Editing an antibody against ribosomal protein uL18

The starting design is an antibody Fv that sits against loops and a neighbouring stretch of strand on the large ribosomal subunit protein uL18 of Clostridium botulinum. Every structure and binding outcome described here is computed, not measured.

Target sequence: MFKKVDKKASRTKRHLRVRKKVFGTPDRPRLSVFRSEKNIYAQIIDDVNAVTIVAASSLDKEFSTNGGNKEGAKLVGAAVAKKAIEKGITEVVFDRGGYVYHGRVQELAEGAREAGLKF

Starting design: VH: EVQLVESGAEVKKPGSSVKVSCKASGDTSDNPIFSWVRQAPGQGLEWMGGIVLGIDYTNYAQKFQGRVTITADESTSTAYMELSSLRSEDTAVYYCARKEPTPINPFRPVVSFGVWGQGTTVTVSS VL: QSALTQPASVSGSLGQSVTISCTGSSSIDIGYNNVSWYQQHPGKAPNLMIYDTNRASGVSNRFSGSKSGNTASLTISGLQAEDEADYYCSSIYGRKYTVFGGGTKLTVL

A model of the two together, with the target as the first chain:
């Protein structure tokens, strides 16, 4: 009898491995991505003080964007980057959240870069 | 299960420096966050600064900027705090403390000083 | 002067409840940042009681933490003699500096 793979548990384990190399500081915080079936979320996090500095998601009312596609993901990336830059943050460490750097995750990162974040 | 053991009490003259050590045992974290907090007699707690092992990040309270240096030796899991140009008002108990990221959710960690050393008494007198 | 303001002292009788406040200055957003509470008995290191609004492991359910506006509160119910101690709140100032409140001496009458 084979075991069912728990996709949430497997992704959490991969995310913990990524965190070994990715740690946000106040000066260079962590850009973290979470993806659901219809939505995508980004946070900029200081791991030293456990503070979410800014956040953006496809659920933000100002967007009315489709978080299930690449174009919406790119807009979320640009939005979180704009918020970060308004607070004086220009550099981040990217945390792909245990996801493969592809699709919506990649587009979110590219949107953030185009809006001016360095990583 | 993490324990912090600090170096022993020190008596120093004004103008000298002191270096306090803090050895962690049982620590399995990849990026432990150590802080130094002092308490002068009859006074409250005062954060001096901290260090994150693994990424070489250090941050100092503005009051101590230029006088305090925090370093670490990852191979021995030991943090060090050196305070220079000592004055009588630096007489205090110096605590090391460890923050643990408590990832209830990997996107919203909670940190706090859950483990403290026993304190190192530093007396500055002539 | 401190970014976190606590009363210097509070008192309560055995079996009663007390609440210790911790109010952030305009430069610190307690509703946004985590707030922690520490208990310190004379001659001992501080002991973590509350991280944000959660009890630390092993802490009695007589201790609870809450936040409203820019004020955090530590409530101790069913006061016991061993609750007599100094209590400190802690949070973050300027996005990167840890700060402690000035401390509150709790006297159990």
């Amino acid at each position: 009898m084979f075991k069912k793979v728990d996709k949430k548990a497997s992704r959490t384990k991969r995310h913990l491995r990524v965190r070994k190399k990715v740690f946000g500081t106040p000066d260079r915080p962590r850009l973290s991505v979470f993806r659901s079936e219809k939505n995508i979320y980004a946070q900029i996090i200081d791991d030293v003080n456990a503070v979410t500095i800014v956040a953006a998601s496809s659920l933000d009312k100002e967007f009315s964007t489709n978080g299930g596609n690449k174009e919406g993901a790119k807009l979320v990336g640009a939005a979180v980057a704009k918020k970060a830059i308004e607070k004086g943050i220009t550099e981040v460490v990217f945390d792909r959240g245990g996801y493969v750097y592809h699709g919506r995750v990649q587009e979110l990162a590219e949107g953030a870069r185009e809006a001016g974040l360095k990583f | 299960e993490v324990q912090l053991v600090e170096s022993g009490a020190e008596v120093k003259k004004p103008g000298s420096s002191v270096k306090v050590s803090c050895k962690a045992s049982g620590d399995t974290s990849d990026n432990p966050i150590f802080s130094w907090v002092r308490q002068a007699p009859g006074q409250g707690l005062e954060w001096m600064g901290g260090i994150v092992l693994g990424i070489d990040y250090t941050n100092y309270a503005q009051k101590f900027q230029g006088r305090v240096t925090i370093t670490a030796d990852e191979s021995t899991s030991t943090a060090y705090m050196e305070l220079s140009s000592l004055r009588s008002e630096d007489t205090a108990v110096y605590y090391c403390a460890r923050k643990e990221p408590t990832p209830i959710n990997p996107f919203r960690p909670v940190v706090s000083f859950g483990v403290w050393g026993q304190g190192t008494t530093v007396t500055v007198s002539s | 002067q401190s970014a976190l303001t606590q009363p210097a002292s509070v008192s309560g009788s055995l079996g009663q409840s007390v609440t210790i406040s911790c109010t952030g200055s305009s430069s610190i957003d307690i509703g946004y940042n985590n707030v922690s509470w520490y208990q310190q008995h004379p001659g001992k290191a501080p002991n973590l009681m509350i991280y944000d609004t959660n009890r630390a492991s092993g802490v009695s359910n007589r201790f609870s933490g809450s936040k409203s506006g820019n004020t955090a509160s530590l409530t101790i119910s069913g006061l016991q003699a061993e609750d007599e101690a100094d209590y400190y709140c802690s949070s973050i100032y300027g996005r990167k500096y840890t700060v402690f409140g000035g401390g509150t001496k709790l006297t159990v009458l």

Binder residues are marked VH or VL and numbered sequentially along each chain. In the starting model, VH Asn31, Ile33, Val52 and Ile55 gather around target Phe23, while VH Tyr57 lies across target Thr25, Pro26 and Val48. VH Lys99, VH Val111 and VL Ile92 meet at target Asn49, and VL Lys96 pairs with target Asp27. This design is the first running best.

Q: Trial 1 is VL Asn34Phe + VL Lys96Gln. The asparagine hydrogen-bonds to the backbone of target Ala50, and the lysine touches target Pro26 and forms a salt bridge with Asp27. Is the variant an improvement or a regression over the running best?

A: A large predicted regression. The variant cannot be placed reliably on the target. Losing the charge pair or crowding a small polar site with a ring could each be responsible.

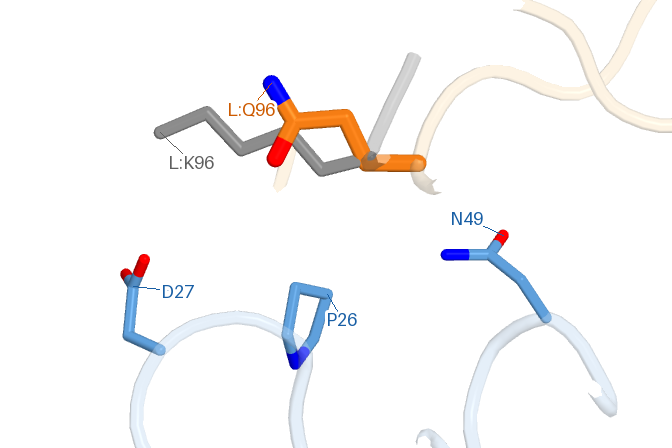
VL Lys96Gln beside target Pro26, Asp27 and Asn49, with the old side chain gray, the new one orange and target residues blue. Each close-up shows one of several predicted models, with close polar atoms joined by dashes; the text counts only contacts that most of the models share.

Q: Trial 2 is VH Tyr57Asp + VL Ile92Thr. The tyrosine covers target Thr25, Pro26 and Val48, and the isoleucine rests against target Asn49. How would you describe the impact on binding?

A: Strongly negative, by the prediction, and no dependable pose emerges. Both edits make a side chain smaller and more polar, which probably gives up useful packing.

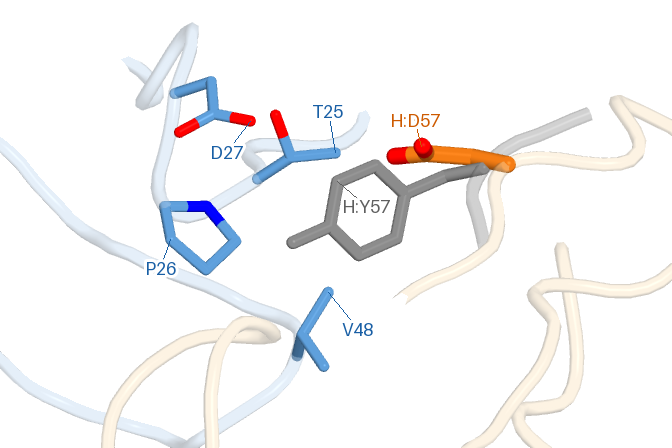
VH Tyr57Asp, laid onto the earlier pose, with target Thr25, Pro26, Asp27 and Val48.

Q: Trial 3 is VH Lys99His + VH Val111Tyr. The lysine hydrogen-bonds to target Asn49 and the Val48 backbone, and the valine touches target Asn49 and Ala50. Is the pair tolerated without loss of affinity?

A: No, predicted affinity falls sharply, and the binder's placement is uncertain. Histidine may be too short to keep the hydrogen bonds, or tyrosine too bulky for its site.

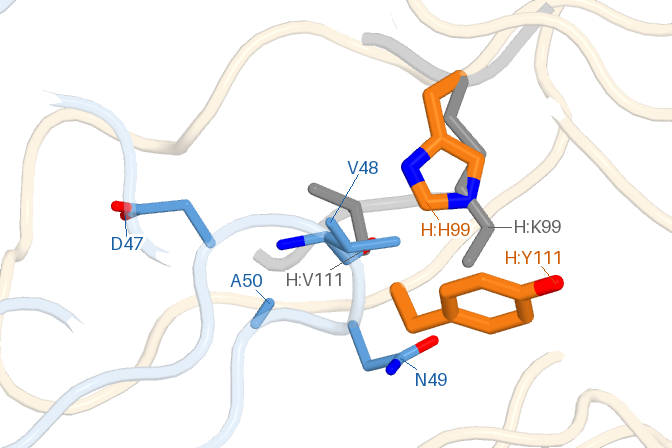
VH Lys99His + VH Val111Tyr, laid onto the earlier pose, with target Asp47 through Ala50.

Q: Trial 4 is VH Tyr57Arg alone, replacing the ring over target Thr25, Pro26 and Val48. Does binding improve or regress?

A: It is predicted to regress badly, with no settled pose. A flexible, charged side chain is probably a poor substitute for a flat ring on this largely nonpolar patch.

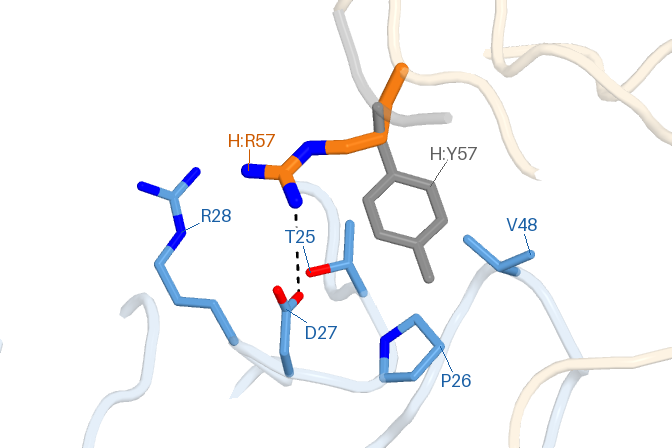
VH Tyr57Arg near target Thr25, Pro26, Asp27, Arg28 and Val48.

Q: Trial 5 is VL Tyr32Trp. The tyrosine lies against target Val51 and Ile53 and hydrogen-bonds to the latter's backbone. What is the impact on binding?

A: Negligible, as modelled, so the running best stays. Tryptophan makes no consistent target contact, which suggests that the tyrosine's contacts contribute little.

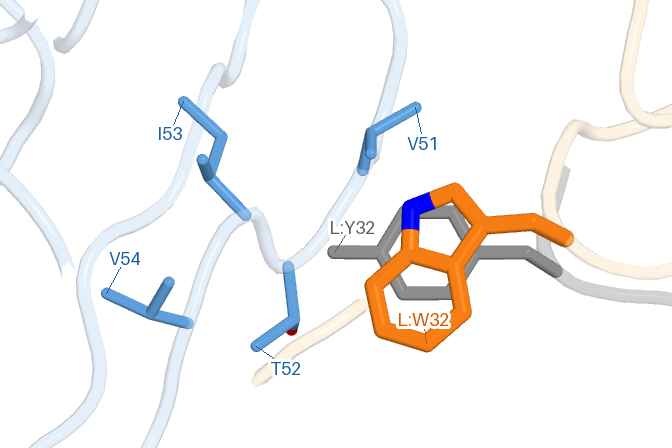
VL Tyr32Trp alongside target Val51 through Val54.

Q: Trial 6 is VL Lys96His, changing the residue that touches target Pro26 and pairs with Asp27. Is it tolerated without loss of affinity?

A: Yes, predicted affinity is about unchanged, though the edit is not kept. Histidine still touches Pro26 and hydrogen-bonds to Asp27. The pose shifts, bringing VH Ile104 against target Ile45, Ala50 and Val51, while VH Lys99 loses its bond to target Val48 and VL Tyr32 leaves target Val51. These gains and losses may cancel.

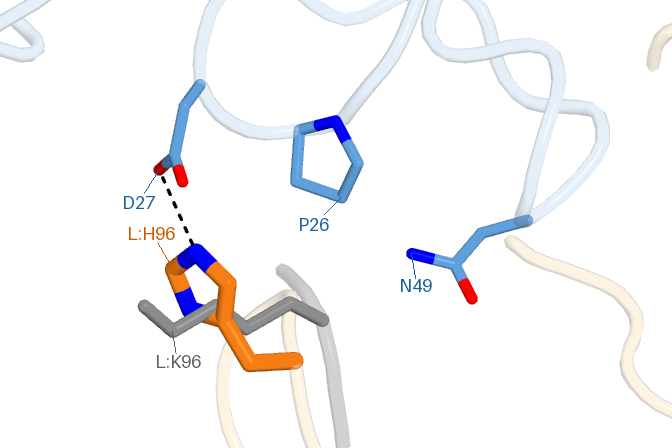
VL Lys96His with target Pro26, Asp27 and Asn49.

Q: Trial 7 is VL Ile92Thr + VL Arg95Lys. The isoleucine contacts target Asn49, and the arginine hydrogen-bonds to the backbone of target Lys87. Is this an improvement or a regression?

A: A predicted regression, with a pose too uncertain to show new contacts. Threonine offers less nonpolar surface and lysine fewer ways to hydrogen-bond, and either could matter.

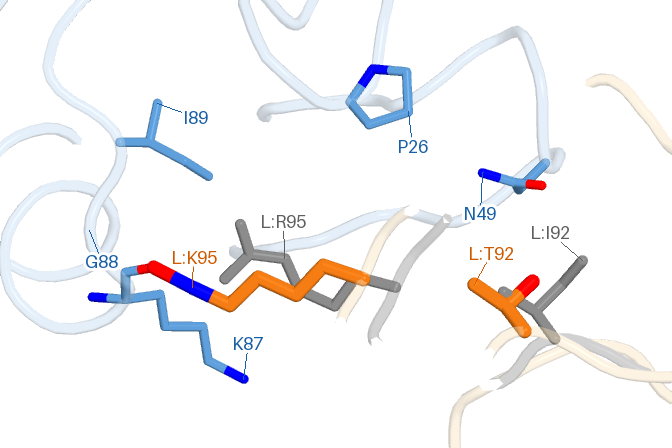
VL Ile92Thr + VL Arg95Lys near target Pro26, Asn49 and Lys87 through Ile89.

Q: Trial 8 is VH Asn31Tyr + VL Ile92Leu. The asparagine touches target Phe23, and the isoleucine touches target Asn49. How would you describe the effect on binding?

A: Positive, according to the prediction, and both edits enter the running best. Each new residue keeps its predecessor's partner. Tyrosine may suit the aromatic Phe23 better, or leucine's branching may fit Asn49 better, but the trial cannot separate them.

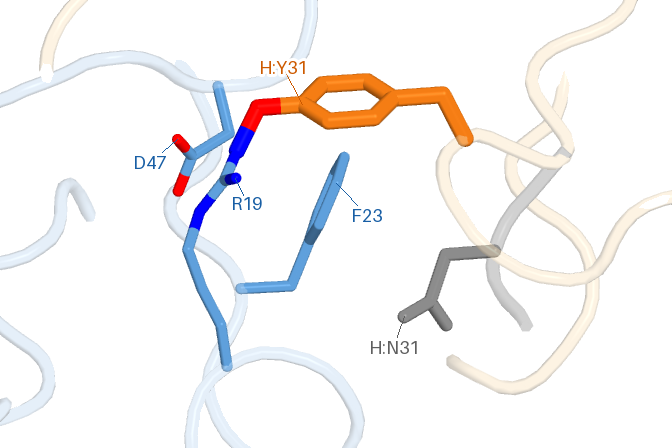
VH Asn31Tyr with target Arg19, Phe23 and Asp47, the old binder laid onto the new pose.

Q: Trial 9 is VH Phe107Gly, removing a ring that rests on target His15 in the running best. Is it tolerated without loss of affinity?

A: Yes, computed affinity stays about level, and the edit is not carried forward. Glycine has no lasting contact with the target, so the His15 contact appears dispensable.

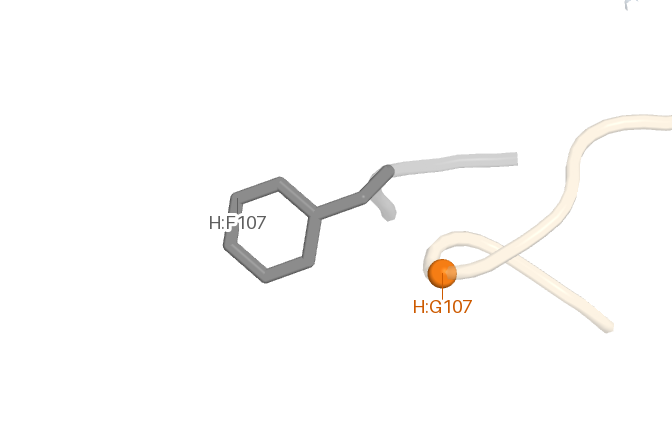
VH Phe107Gly, the old binder laid onto the new pose, with no target residue close enough to draw.

Q: Trial 10 is VH Pro109Ala. The proline now only grazes target Arg19 and Ala50. Is the variant an improvement or a regression?

A: A predicted improvement, and it becomes the running best. Alanine just brushes Ala50, and VH Lys99 loses its hydrogen bond to the target Val48 backbone. The contacts do not explain the gain, though removing proline's constraint might let the loop relax.

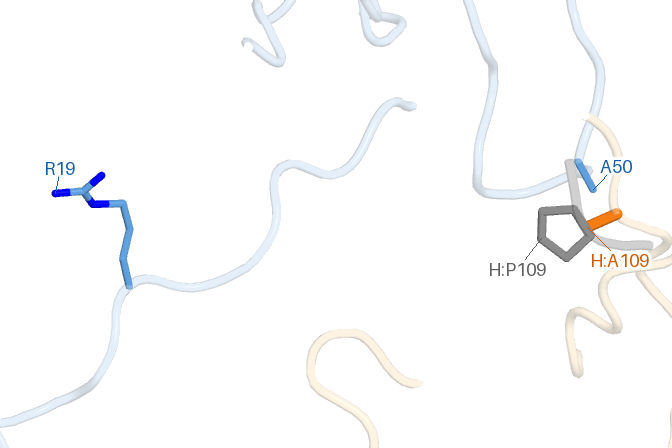
VH Pro109Ala beside target Arg19 and Ala50.

Q: Trial 11 is VH Val111Ala + VL Asn34Asp. The valine sits against target Asn49 and Ala50, which the asparagine now only skims. What is the impact on binding?

A: Positive, as computed, and both edits are kept. Alanine retains the Asn49 contact, while aspartate makes no regular contact. VL Tyr32 loses its packing against target Val51 and a hydrogen bond to the Thr52 backbone. Less bulk may ease the fit around Asn49, but neither edit can be credited alone.

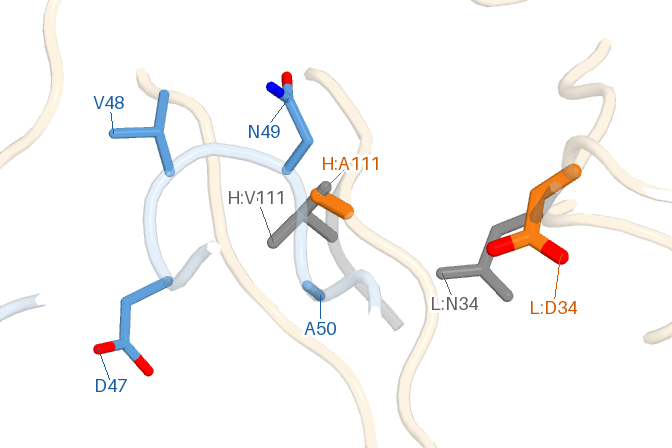
VH Val111Ala + VL Asn34Asp with target Asp47 through Ala50.

Q: Trial 12 is VH Ala109Phe + VL Lys96Tyr. The alanine brushes target Ala50, and the lysine still touches target Pro26 and pairs with Asp27. Are the edits tolerated without loss of affinity?

A: No, the predicted loss is large. Phenylalanine hardly engages Ala50. Tyrosine contacts Pro26 and Asp27 and hydrogen-bonds to the latter, and VL Tyr32 regains its bond to target Thr52. Since histidine is tolerated at VL 96 in trial 6, added bulk at either site seems a likelier cause than the lost salt bridge alone.

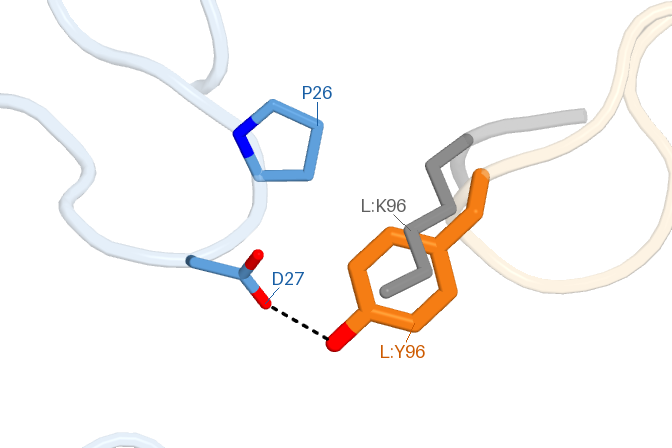
VL Lys96Tyr with target Pro26 and Asp27, the old binder laid onto the new pose.

Q: Trial 13 is VL Tyr32Met + VL Leu92Tyr. The tyrosine lightly touches target Val51, Thr52 and Ile53, and the leucine lies against target Asn49. Does binding improve or regress?

A: It regresses steeply in the prediction. Methionine finds no stable partner, the new tyrosine meets Val51 instead of Asn49, and VL Arg95 picks up target Ile89. Giving up the fit against Asn49 is a plausible cause, though it is not isolated here.

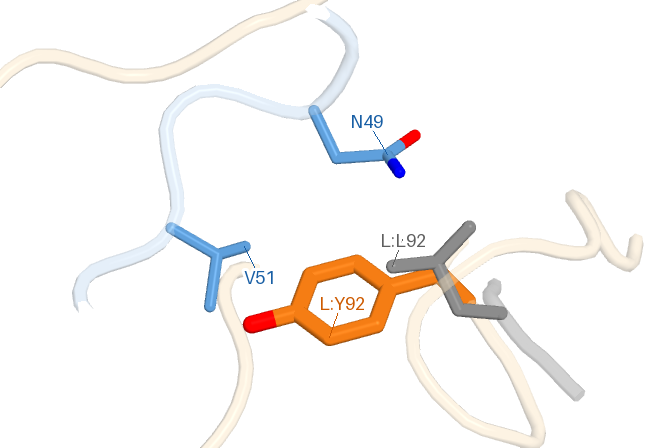
VL Leu92Tyr near target Asn49 and Val51.

Q: Trial 14 is VH Ala109Gly + VH Ala111Tyr. The first alanine grazes target Ala50, and the second contacts target Asn49. How would you describe the impact on binding?

A: Strongly negative, as modelled. Glycine still grazes Ala50, and tyrosine touches both Asn49 and Ala50, so lost contacts are not the explanation. The ring may crowd the site, or glycine may loosen the loop too much.

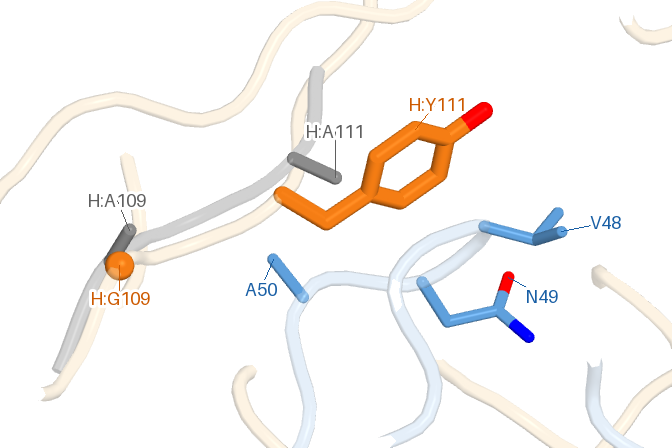
VH Ala109Gly + VH Ala111Tyr with target Val48, Asn49 and Ala50.

Q: Trial 15 is VH Asp30Ser + VH Lys99Ile. The aspartate just reaches target Lys20, and the lysine hydrogen-bonds to target Asn49. Is the pair tolerated without loss of affinity?

A: No, predicted affinity drops a long way. Serine stays in faint contact with Lys20, while isoleucine only skims target Val48. The lost Asn49 hydrogen bond is the likelier cause, although removing a negative charge near Lys20 may contribute.

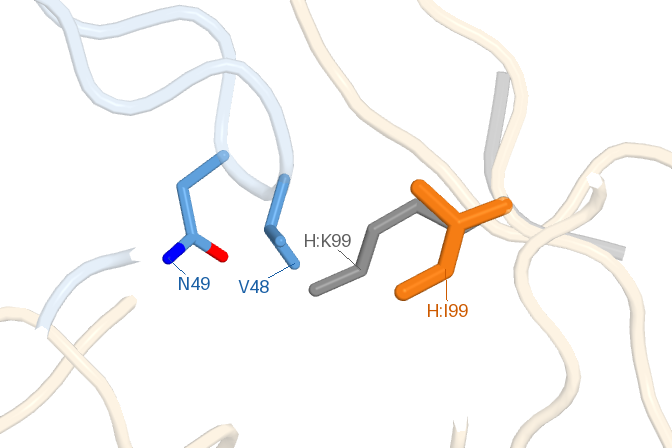
VH Lys99Ile beside target Val48 and Asn49.

Q: Trial 16 is VH Tyr57Leu, where the ring still covers target Thr25, Pro26 and Val48. Is it an improvement or a regression over the running best?

A: A large predicted regression, without a trustworthy pose. Nonpolar character alone seems insufficient here, and the patch probably needs tyrosine's broad face or its reach.

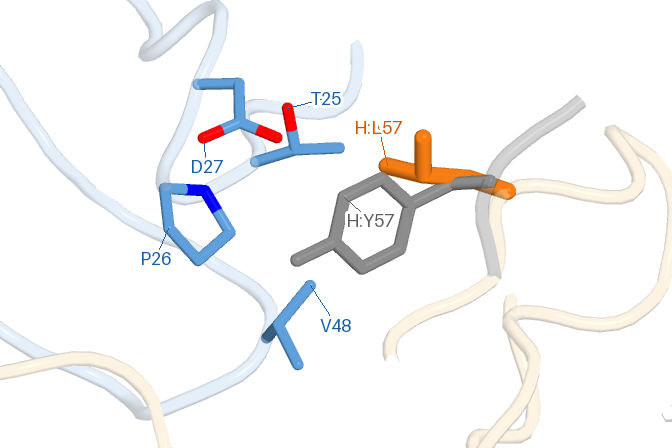
VH Tyr57Leu, laid onto the earlier pose, with target Thr25, Pro26, Asp27 and Val48.

The best design overall comes from trial 11 and carries VH Asn31Tyr + VH Pro109Ala + VH Val111Ala + VL Asn34Asp + VL Ile92Leu. It is predicted to bind far better than the start, with moderate confidence in the modelled interface.

Final design: VH: EVQLVESGAEVKKPGSSVKVSCKASGDTSDYPIFSWVRQAPGQGLEWMGGIVLGIDYTNYAQKFQGRVTITADESTSTAYMELSSLRSEDTAVYYCARKEPTPINPFRAVASFGVWGQGTTVTVSS VL: QSALTQPASVSGSLGQSVTISCTGSSSIDIGYNDVSWYQQHPGKAPNLMIYDTNRASGVSNRFSGSKSGNTASLTISGLQAEDEADYYCSSLYGRKYTVFGGGTKLTVL

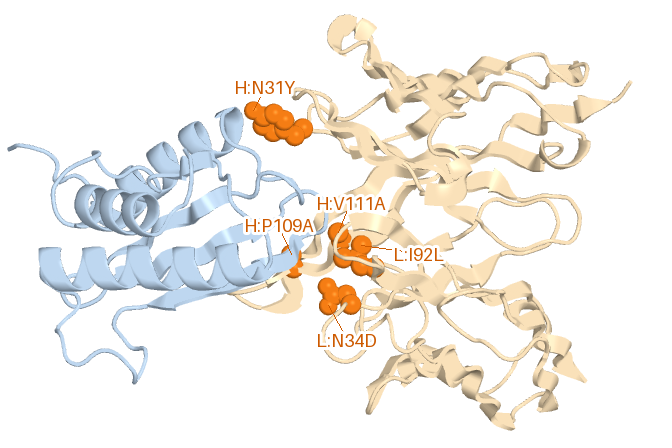
The final complex, with the target pale blue, the binder pale orange and side chains that differ from the start as orange spheres.

The predictions favor a binder that covers two neighbouring patches with aromatic and nonpolar side chains. VH Tyr31, Ile33, Val52 and Ile55 surround target Phe23, with the tyrosine also reaching target Lys20 and Lys21. VH Tyr57 spans target Thr25, Pro26 and Val48 and is the clearest requirement, since either arginine or leucine alone brings a large predicted loss.

Around target Asn49, the favored arrangement is a long hydrogen-bond donor at VH 99, a small residue at VH 111 and leucine at VL 92, although this evidence comes from paired edits. VL Arg95 adds hydrogen bonds to target Asn49 and the Pro26 backbone. Target Asp27 takes lysine or histidine at VL 96, and alanine is preferred to proline at VH 109.

The predictions argue against replacing VH Tyr57 or VH Lys99. They also suggest caution with phenylalanine or tyrosine at VH 109, VH 111, VL 34, VL 92 and VL 96, since every pair that includes such an edit fares far worse. VL 32 and VH 107 look more forgiving, as each can give up its contacts with little change in predicted binding.